Substitutions in a minibinder against ribosomal protein bS6

The target is small ribosomal subunit protein bS6 from Candidatus Niyogibacteria.

Target sequence: MEKESDPRLYEISYLVKADDDQSAAVEAASVSGAIEKEHGIVTSQNSPVRKTLSYPVDGAKDGWWGWIKFMAKPEVLAAIEGELKEIKQIFRFSIFKINKADMAERPARKRRVVPVPPAEKTDIAEIDKKLEEMLGN

Starting binder, 83 residues: SEDEENVRIEFDEENDSLTISTPSGDLSLDDVIKILIKAFKKFKEELKKKQTWTIVMEPPKNIPPELMMEIMLRVEERVIYRQ

Co-folded model of the target and the binder:
């Protein structure tokens, strides 16, 4: 057709309101469906994971966190955002632009399992502490 | 301070989305938190009116997306709801 930009790689991170694994999966499919409706191509995704929310959102104490990596032309990103905002069960979402270098993934570092490590629990506690320092003052 | 000069924080009223552009993904956890606090404070009233927020940004290299979501939720609660 007319000129269109080359597709780029994005990752959406989202949080949906749901009652259980099954309803969360329905909402996850709505998220991927919104991307595909705008001709994005989903390349990978997780099954949403239940998370306790930092504060109640719309009366809900839990949410279901998921991510989707997809390719889409940059000019349709706004339409994807619009489709996502029509899904009432989405509390929040973030779209990350993924660079080609990250996509190519060079295992130049010795990663270990990712020491996913340990640091994650500590990082969360450090986050709360830093927020008190930066805002509680 | 130098990070402030290279960081753009914009709000797109048509999509009700917050866009954060950083010069690189080599941000420390402190920098990410400070940037998010600044963004949420700057557009507090716009974000408060919406039931959801959308953030579009280049991901920090050393902070996984799940942790970014935790940071964003905690910043939102403290900046927008706690006062």
């Amino acid at each position: 057709m007319e000129k269109e930009s080359d597709p780029r790689l994005y990752e959406i991170s989202y949080l949906v309101k749901a009652d259980d694994d099954q309803s969360a999966a329905v909402e996850a499919a709505s998220v991927s469906g919104a991307i595909e409706k705008e001709h994005g191509i989903v390349t990978s995704q997780n099954s949403p994971v239940r998370k306790t929310l930092s504060y109640p959102v719309d009366g809900a104490k839990d949410g279901w966190w998921g991510w989707i990596k997809f390719m889409a032309k940059p000019e349709v990103l706004a339409a994807i955002e619009g489709e996502l905002k029509e899904i009432k069960q989405i509390f929040r979402f973030s779209i990350f632009k993924i660079n080609k270098a990250d996509m190519a993934e060079r295992p130049a570092r010795k990663r270990r399992v990712v020491p996913v490590p340990p640091a994650e629990k500590t990082d969360i506690a450090e986050i709360d502490k830093k927020l008190e320092e930066m805002l509680g003052n | 301070s130098e990070d402030e000069e290279n960081v753009r924080i914009e709000f797109d009223e048509e999509n009700d989305s917050l866009t954060i552009s950083t010069p690189s993904g080599d941000l420390s956890l402190d920098d990410v938190i400070k940037i998010l606090i600044k963004a949420f404070k700057k557009f507090k009233e716009e974000l408060k009116k919406k039931q959801t927020w959308t953030i579009v940004m280049e991901p920090p290299k050393n902070i996984p997306p799940e942790l970014m979501m935790e940071i964003m939720l905690r910043v939102e609660e403290r900046v927008i709801y706690r006062q």

All structures and effects here are computed, so each outcome rests on a predicted interface rather than an assay.

1. The first candidate changes E to Y at position 66, in the binder's second helix, where the glutamate lies against target W65 and forms a salt bridge with target K51. Its predicted affinity, set against the starting sequence, comes out even. The tyrosine keeps the W65 contact and gives up K51, which suggests that the salt bridge is dispensable here, at least when an aromatic ring takes its place. The starting design remains the parent sequence.

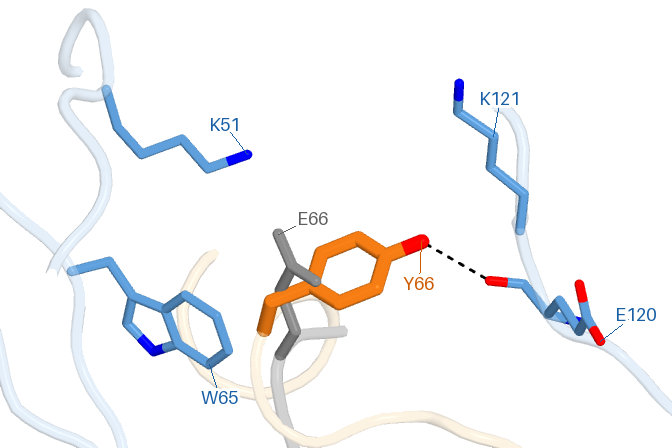
E to Y at position 66 with target K51, W65, E120 and K121; in the close-ups the old side chain is gray, the new one orange and target residues blue. Here and below, any dashes link polar atoms that lie close in one sampled model; the text counts only contacts that most of the models share.

2. Consider E to V at position 70, a second-helix glutamate that only grazes target S54. Relative to the parent sequence, predicted affinity is sharply lowered. The valine makes little contact with target I124 and I127, while binder L73 loses target L15 and binder R78 loses target L131. Valine is a poor helix former and may unsettle this helix, since the old contact hardly explains so large an effect.

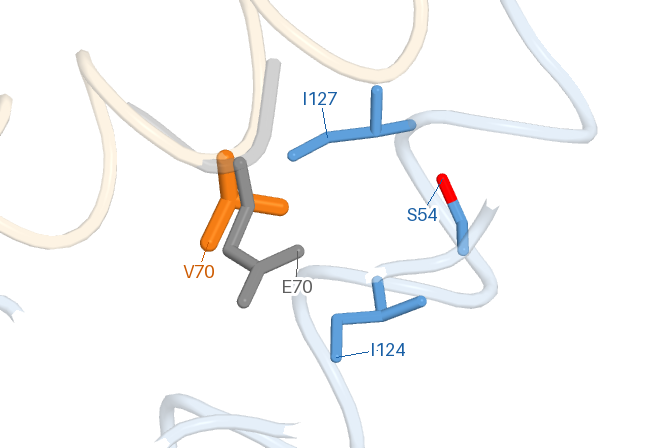
E to V at position 70, with target S54, I124 and I127.

3. Next is V to M at position 75, further along that helix, where the valine just reaches target L131. The predicted binding outcome, compared with the parent sequence, is a loss. Methionine does settle against L131, but binder I33 loses its own contact with that leucine. The longer side chain probably crowds a hydrophobic cluster that is already well filled.

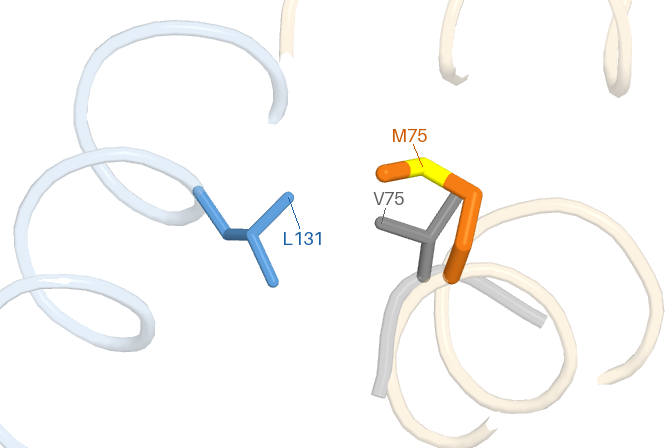
V to M at position 75, with target L131.

4. This candidate has T to S at position 54, in the binder's third strand, where the threonine rests against target E81 and F93. It is predicted to be about as good a binder as the parent sequence. Serine retains F93 and lets go of E81, so the threonine methyl group appears to contribute little. The parent sequence stays as it is.

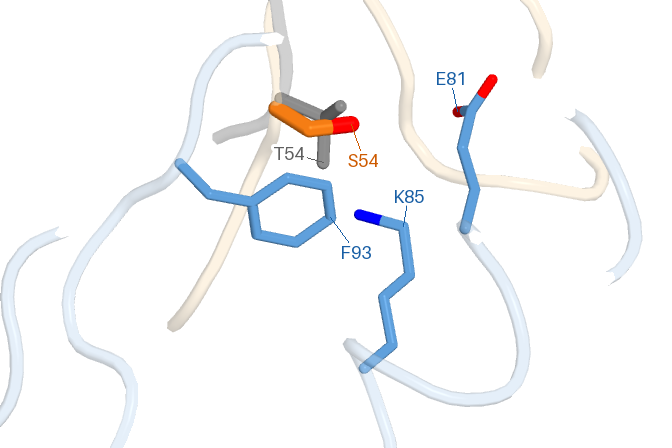
T to S at position 54, with target E81, K85 and F93.

5. The adjacent substitution is I to M at position 55, whose backbone hydrogen-bonds to that of target F93 and I95, pairing binder strand with target strand. Modelled affinity comes out behind that of the parent sequence. The pairing survives, methionine adds a contact with target S94, and binder M72 reaches target R92, so the contacts do not explain the decline. A β-branched isoleucine may simply hold the strand conformation better.

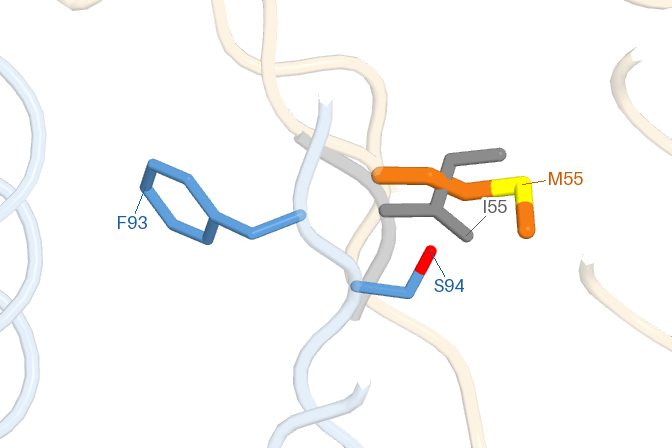
I to M at position 55, with target F93 and S94.

6. Consider E to M at position 66 together with I to F at position 71. In the binder's second helix, E66 meets target K51 and W65, and I71 meets target I127. Predicted affinity is lowered relative to the parent sequence. Both new side chains keep those neighbours, but the K51 salt bridge goes, as does the hydrogen bond from binder S17 to target E81. Tyrosine at 66 is tolerated without the bridge, which casts some suspicion on the bulky F71, though neither substitution is tested alone.

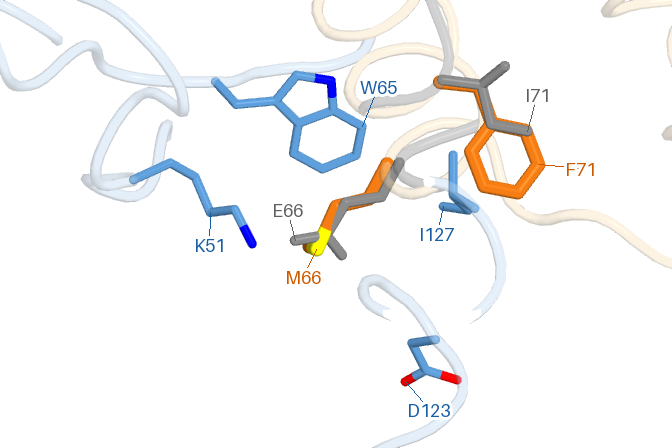
E to M at position 66 and I to F at position 71, with target K51, W65, D123 and I127.

7. Here the substitution is P to S at position 65, early in the second helix, where the proline sits loosely by target E11, S13, W65 and F96. Against the parent sequence, the computed binding outcome is a gain. Serine hydrogen-bonds to E11 and closes up against F96, and binder V56 picks up target I95. A small donor probably suits this spot because it can satisfy the carboxylate, which proline cannot. This candidate becomes the parent sequence.

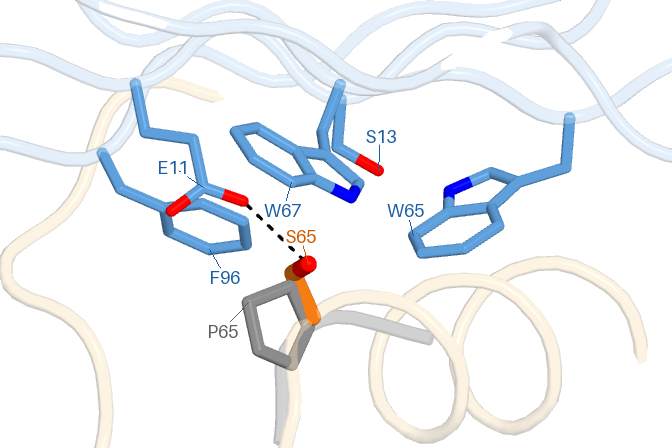
P to S at position 65, with target E11, S13, W65, W67 and F96.

8. This candidate combines D to A at position 16 with V to A at position 56. D16, in the binder's second strand, makes a backbone hydrogen bond to target K85, while V56, in the third, lies against target I95 and K97. The variant is predicted to be a worse binder than the parent sequence. A16 is left only brushing K85, and A56 only brushing I95. Lost hydrophobic cover along the paired strands is a plausible cause, but the two effects cannot be separated.

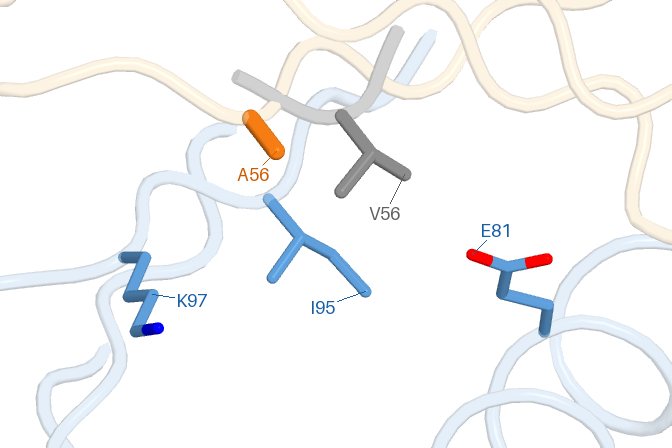
V to A at position 56, with target E81, I95 and K97.

9. Next comes E to D at position 77, a second-helix residue lying against target Y55. Predicted affinity comes out far behind that of the parent sequence. D77 instead makes a backbone hydrogen bond with target S54, and the whole binder shifts: its K41 reaches target L135, while its N15 and S17 lose their hydrogen bonds to target K85 and E81. The charge is unchanged, so the shorter reach of aspartate, or its weaker helix propensity, is the likelier cause.

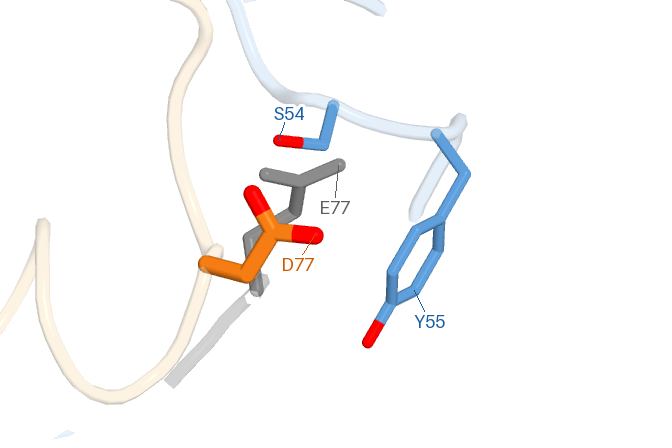
E to D at position 77, with target S54 and Y55.

10. Consider P to L at position 59, in the loop after the binder's third strand, where the proline touches target F96, K97 and I98. Relative to the parent sequence, modelled affinity is raised. Leucine keeps F96 and I98 and forms a backbone-to-backbone hydrogen bond with K97. Proline has no amide hydrogen to donate, so replacing it probably lets the strand pairing extend while keeping a hydrophobic side chain in place. The substitution is carried forward, joining S65.

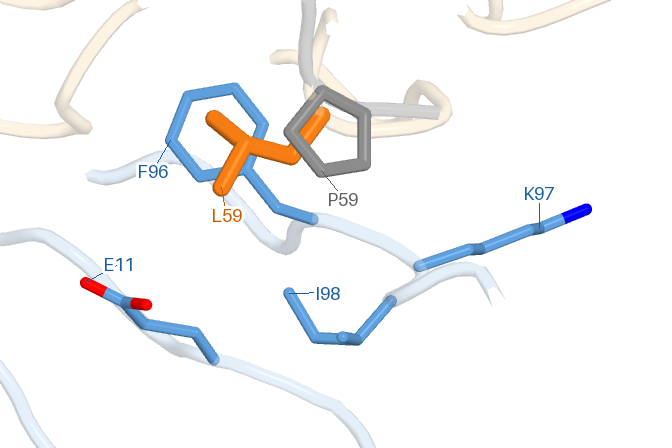
P to L at position 59, with target E11, F96, K97 and I98.

11. The next candidate changes R to T at position 78, late in the second helix. The arginine lies along target L131 and L135 and hydrogen-bonds to target N137. The predicted binding outcome, compared with the parent sequence, is a large loss. Threonine holds only L135, and binder L67 loses target I127. This site seems to need a long side chain, whose aliphatic stem covers the leucines while its tip reaches polar partners.

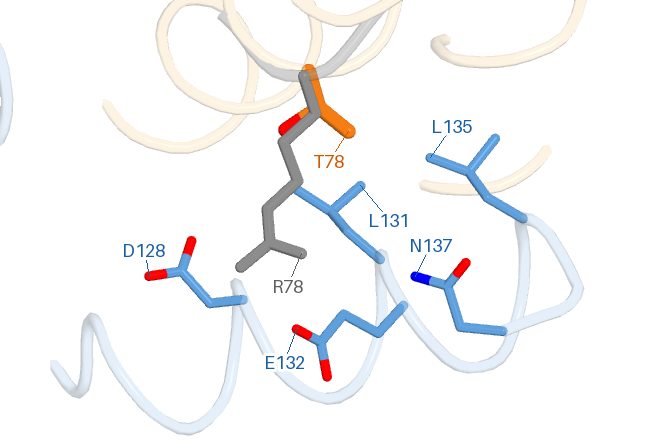
R to T at position 78, with target D128, L131, E132, L135 and N137.

12. This candidate pairs E to P at position 45 with T to K at position 52. E45, in the binder's first helix, has no consistent target contact, and T52, in the loop before the third strand, skims target F91 and R92. It is predicted to be a better binder than the parent sequence. P45 also makes no consistent contact, whereas K52 lies along target K85 and hydrogen-bonds to the backbone of K85 and I90. Binder D16 gains a backbone hydrogen bond to K85, and binder Q51 loses one to R92. The lysine's reach offers an explanation, but an indirect effect of the proline cannot be excluded. Both substitutions enter the parent sequence.

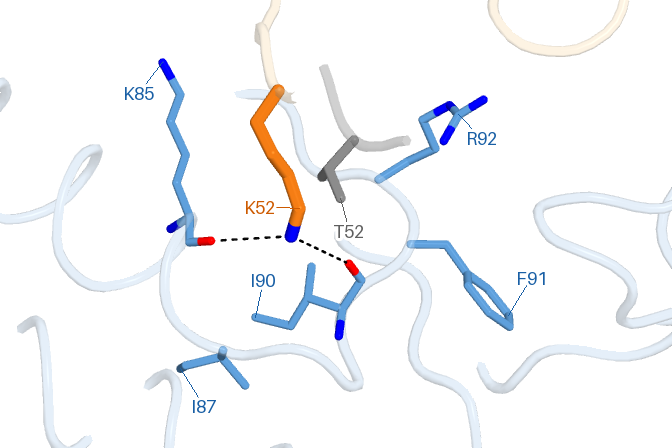
T to K at position 52, with target K85, I87, I90, F91 and R92.

13. Now S to R at position 17 is combined with E to D at position 77. Binder S17, in the second strand, hydrogen-bonds to target E81, and binder E77 still rests on target Y55. Predicted affinity comes out behind that of the parent sequence. R17 forms a salt bridge with E81 but brings its positive charge close to target K85, which loses contacts with binder D16 and K52. D77 is only loosely associated with target S54 and Y55. Either substitution could contribute.

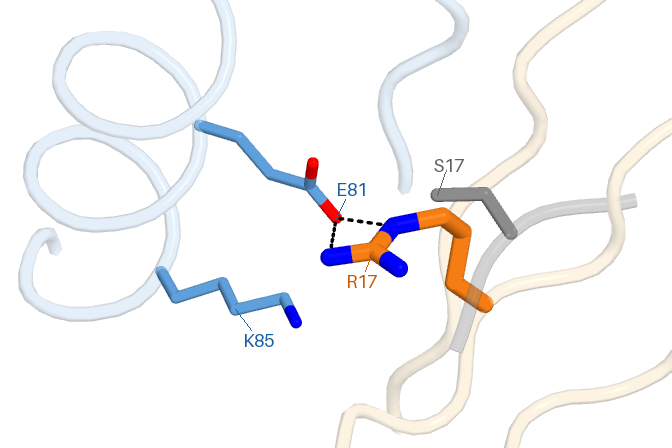
S to R at position 17, with target E81 and K85.

14. Consider E to D at position 77 alone in the current parent sequence, where the glutamate contacts target Y55. Predicted affinity is greatly lowered. Aspartate still touches Y55 this time, but binder D16 loses its hydrogen bond to target K85 and binder S65 leaves target F96. The local contact does not account for the drop, which may instead reflect a less stable helix. The milder decline in the previous candidate suggests that R17 partly offsets the cost of D77.

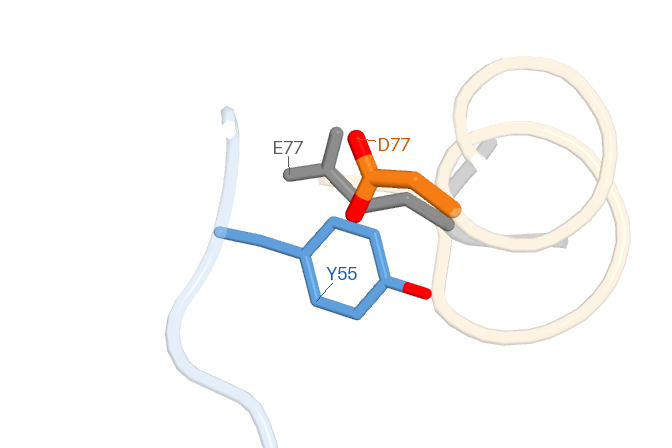
E to D at position 77, with target Y55.

15. The substitution here is M to L at position 72, where the second helix lies against target S94 and F96. With the parent sequence as the point of comparison, the computed binding outcome is a loss. Leucine makes only marginal contact with either residue. Although similarly hydrophobic, it is shorter and branched, and probably cannot stretch to the target strand as methionine does.

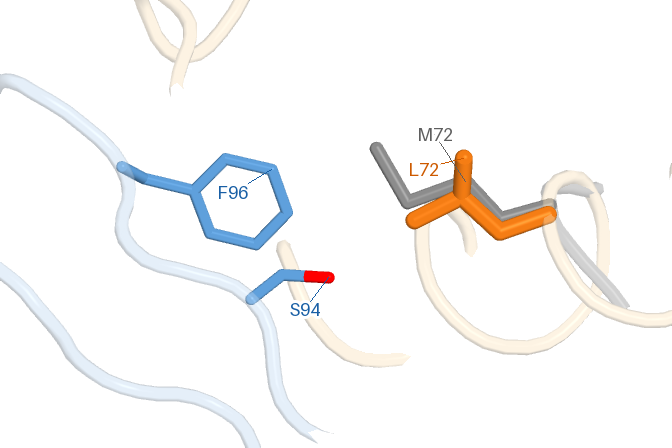
M to L at position 72, with target S94 and F96.

16. This candidate carries E to R at position 66 and E to Q at position 76, both in the second helix. E66 bridges to target K51 and touches target W65, while E76 hydrogen-bonds to target Y55 and bridges to target R92. The variant is predicted to be a far worse binder than the parent sequence. R66 retains only W65, and Q76 hydrogen-bonds to both Y55 and R92 but without a charge. Losing the salt bridges and placing a cation near K51 probably suits this basic surface poorly, though the share of each substitution is unknown.

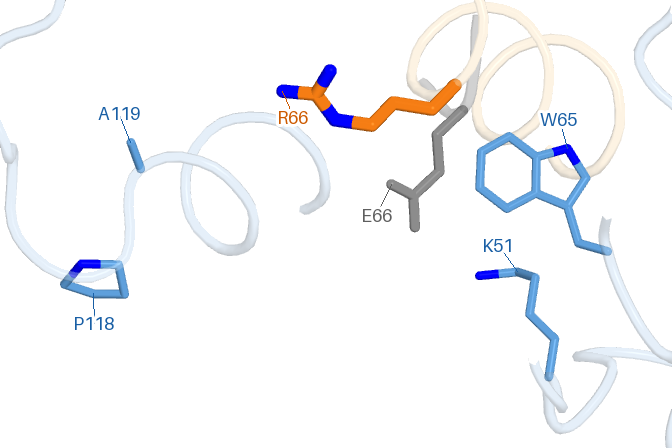
E to R at position 66, with target K51, W65, P118 and A119.

17. Back in the third strand, the substitution is I to Y at position 55, whose backbone pairs with target I95. Modelled affinity comes out far behind that of the parent sequence. Like methionine earlier, tyrosine preserves the pairing and adds a contact with target S94, so the contacts again show no obvious defect. Both results fit a site with limited room that prefers a compact, β-branched residue.

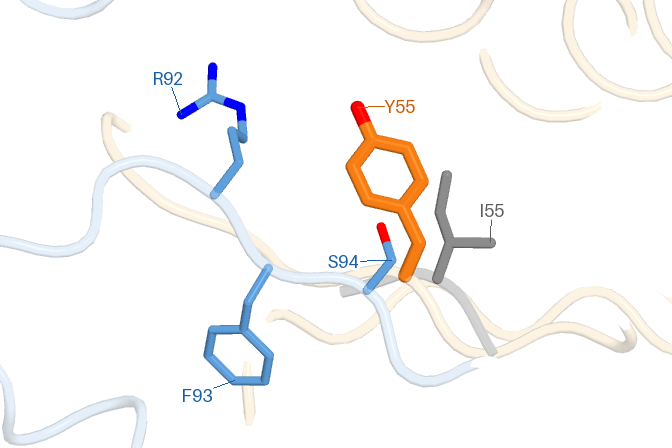
I to Y at position 55, with target R92, F93 and S94.

18. Consider L to V at position 67, a second-helix residue touching target A119. Relative to the parent sequence, predicted affinity is neither raised nor lowered. Valine contacts target T122 instead, suggesting that this stretch of the target can accommodate either aliphatic side chain. The substitution is not carried forward.

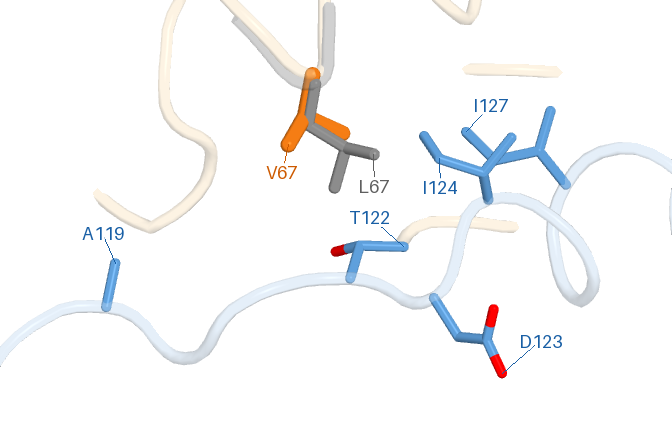
L to V at position 67, with target A119, T122, D123, I124 and I127.

The best design overall is candidate 12, which carries P to S at position 65, P to L at position 59, E to P at position 45 and T to K at position 52. It is predicted to bind far better than the starting design, with a confidently modelled interface.

Final sequence: SEDEENVRIEFDEENDSLTISTPSGDLSLDDVIKILIKAFKKFKPELKKKQKWTIVMELPKNIPSELMMEIMLRVEERVIYRQ

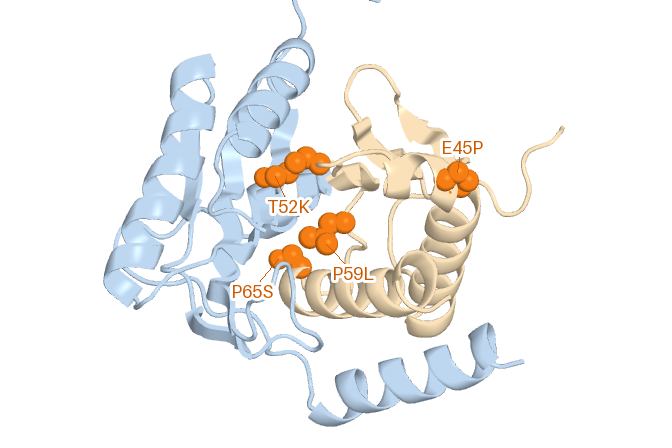
The whole final complex, with the target pale blue, the binder pale orange and the side chains that differ from the start as orange spheres.

The predictions favor a binder that pairs its backbone with the target strand at I95 and K97 and covers the neighbouring side chains. That means compact isoleucine at binder position 55, leucine rather than proline at 59, and the reach of methionine at 72, beside target S94 and F96. A small hydrogen-bond donor at binder position 65 suits target E11. Lysine at 52 reaches the backbone of target K85 and I90, although its predicted benefit is seen only together with P45.

The target helix bearing I127, L131, M134 and L135 calls for a fitted hydrophobic surface, supplied by binder I33, I37, I71, V75 and V79, with a long arginine at 78 that also reaches target E132. The models favor keeping glutamate at binder positions 70 and 77, and probably at 76, opposite target R92. Positions 54 and 67 tolerate the conservative substitutions tried, and 66 accepts tyrosine.

The predictions argue against larger side chains at binder positions 55 and 75, shorter ones at 70, 72, 77 and 78, and, less certainly, a loss of negative charge facing target K51 and R92 together. An added contact is not enough in itself, since several candidates gain one and are still predicted to bind less well.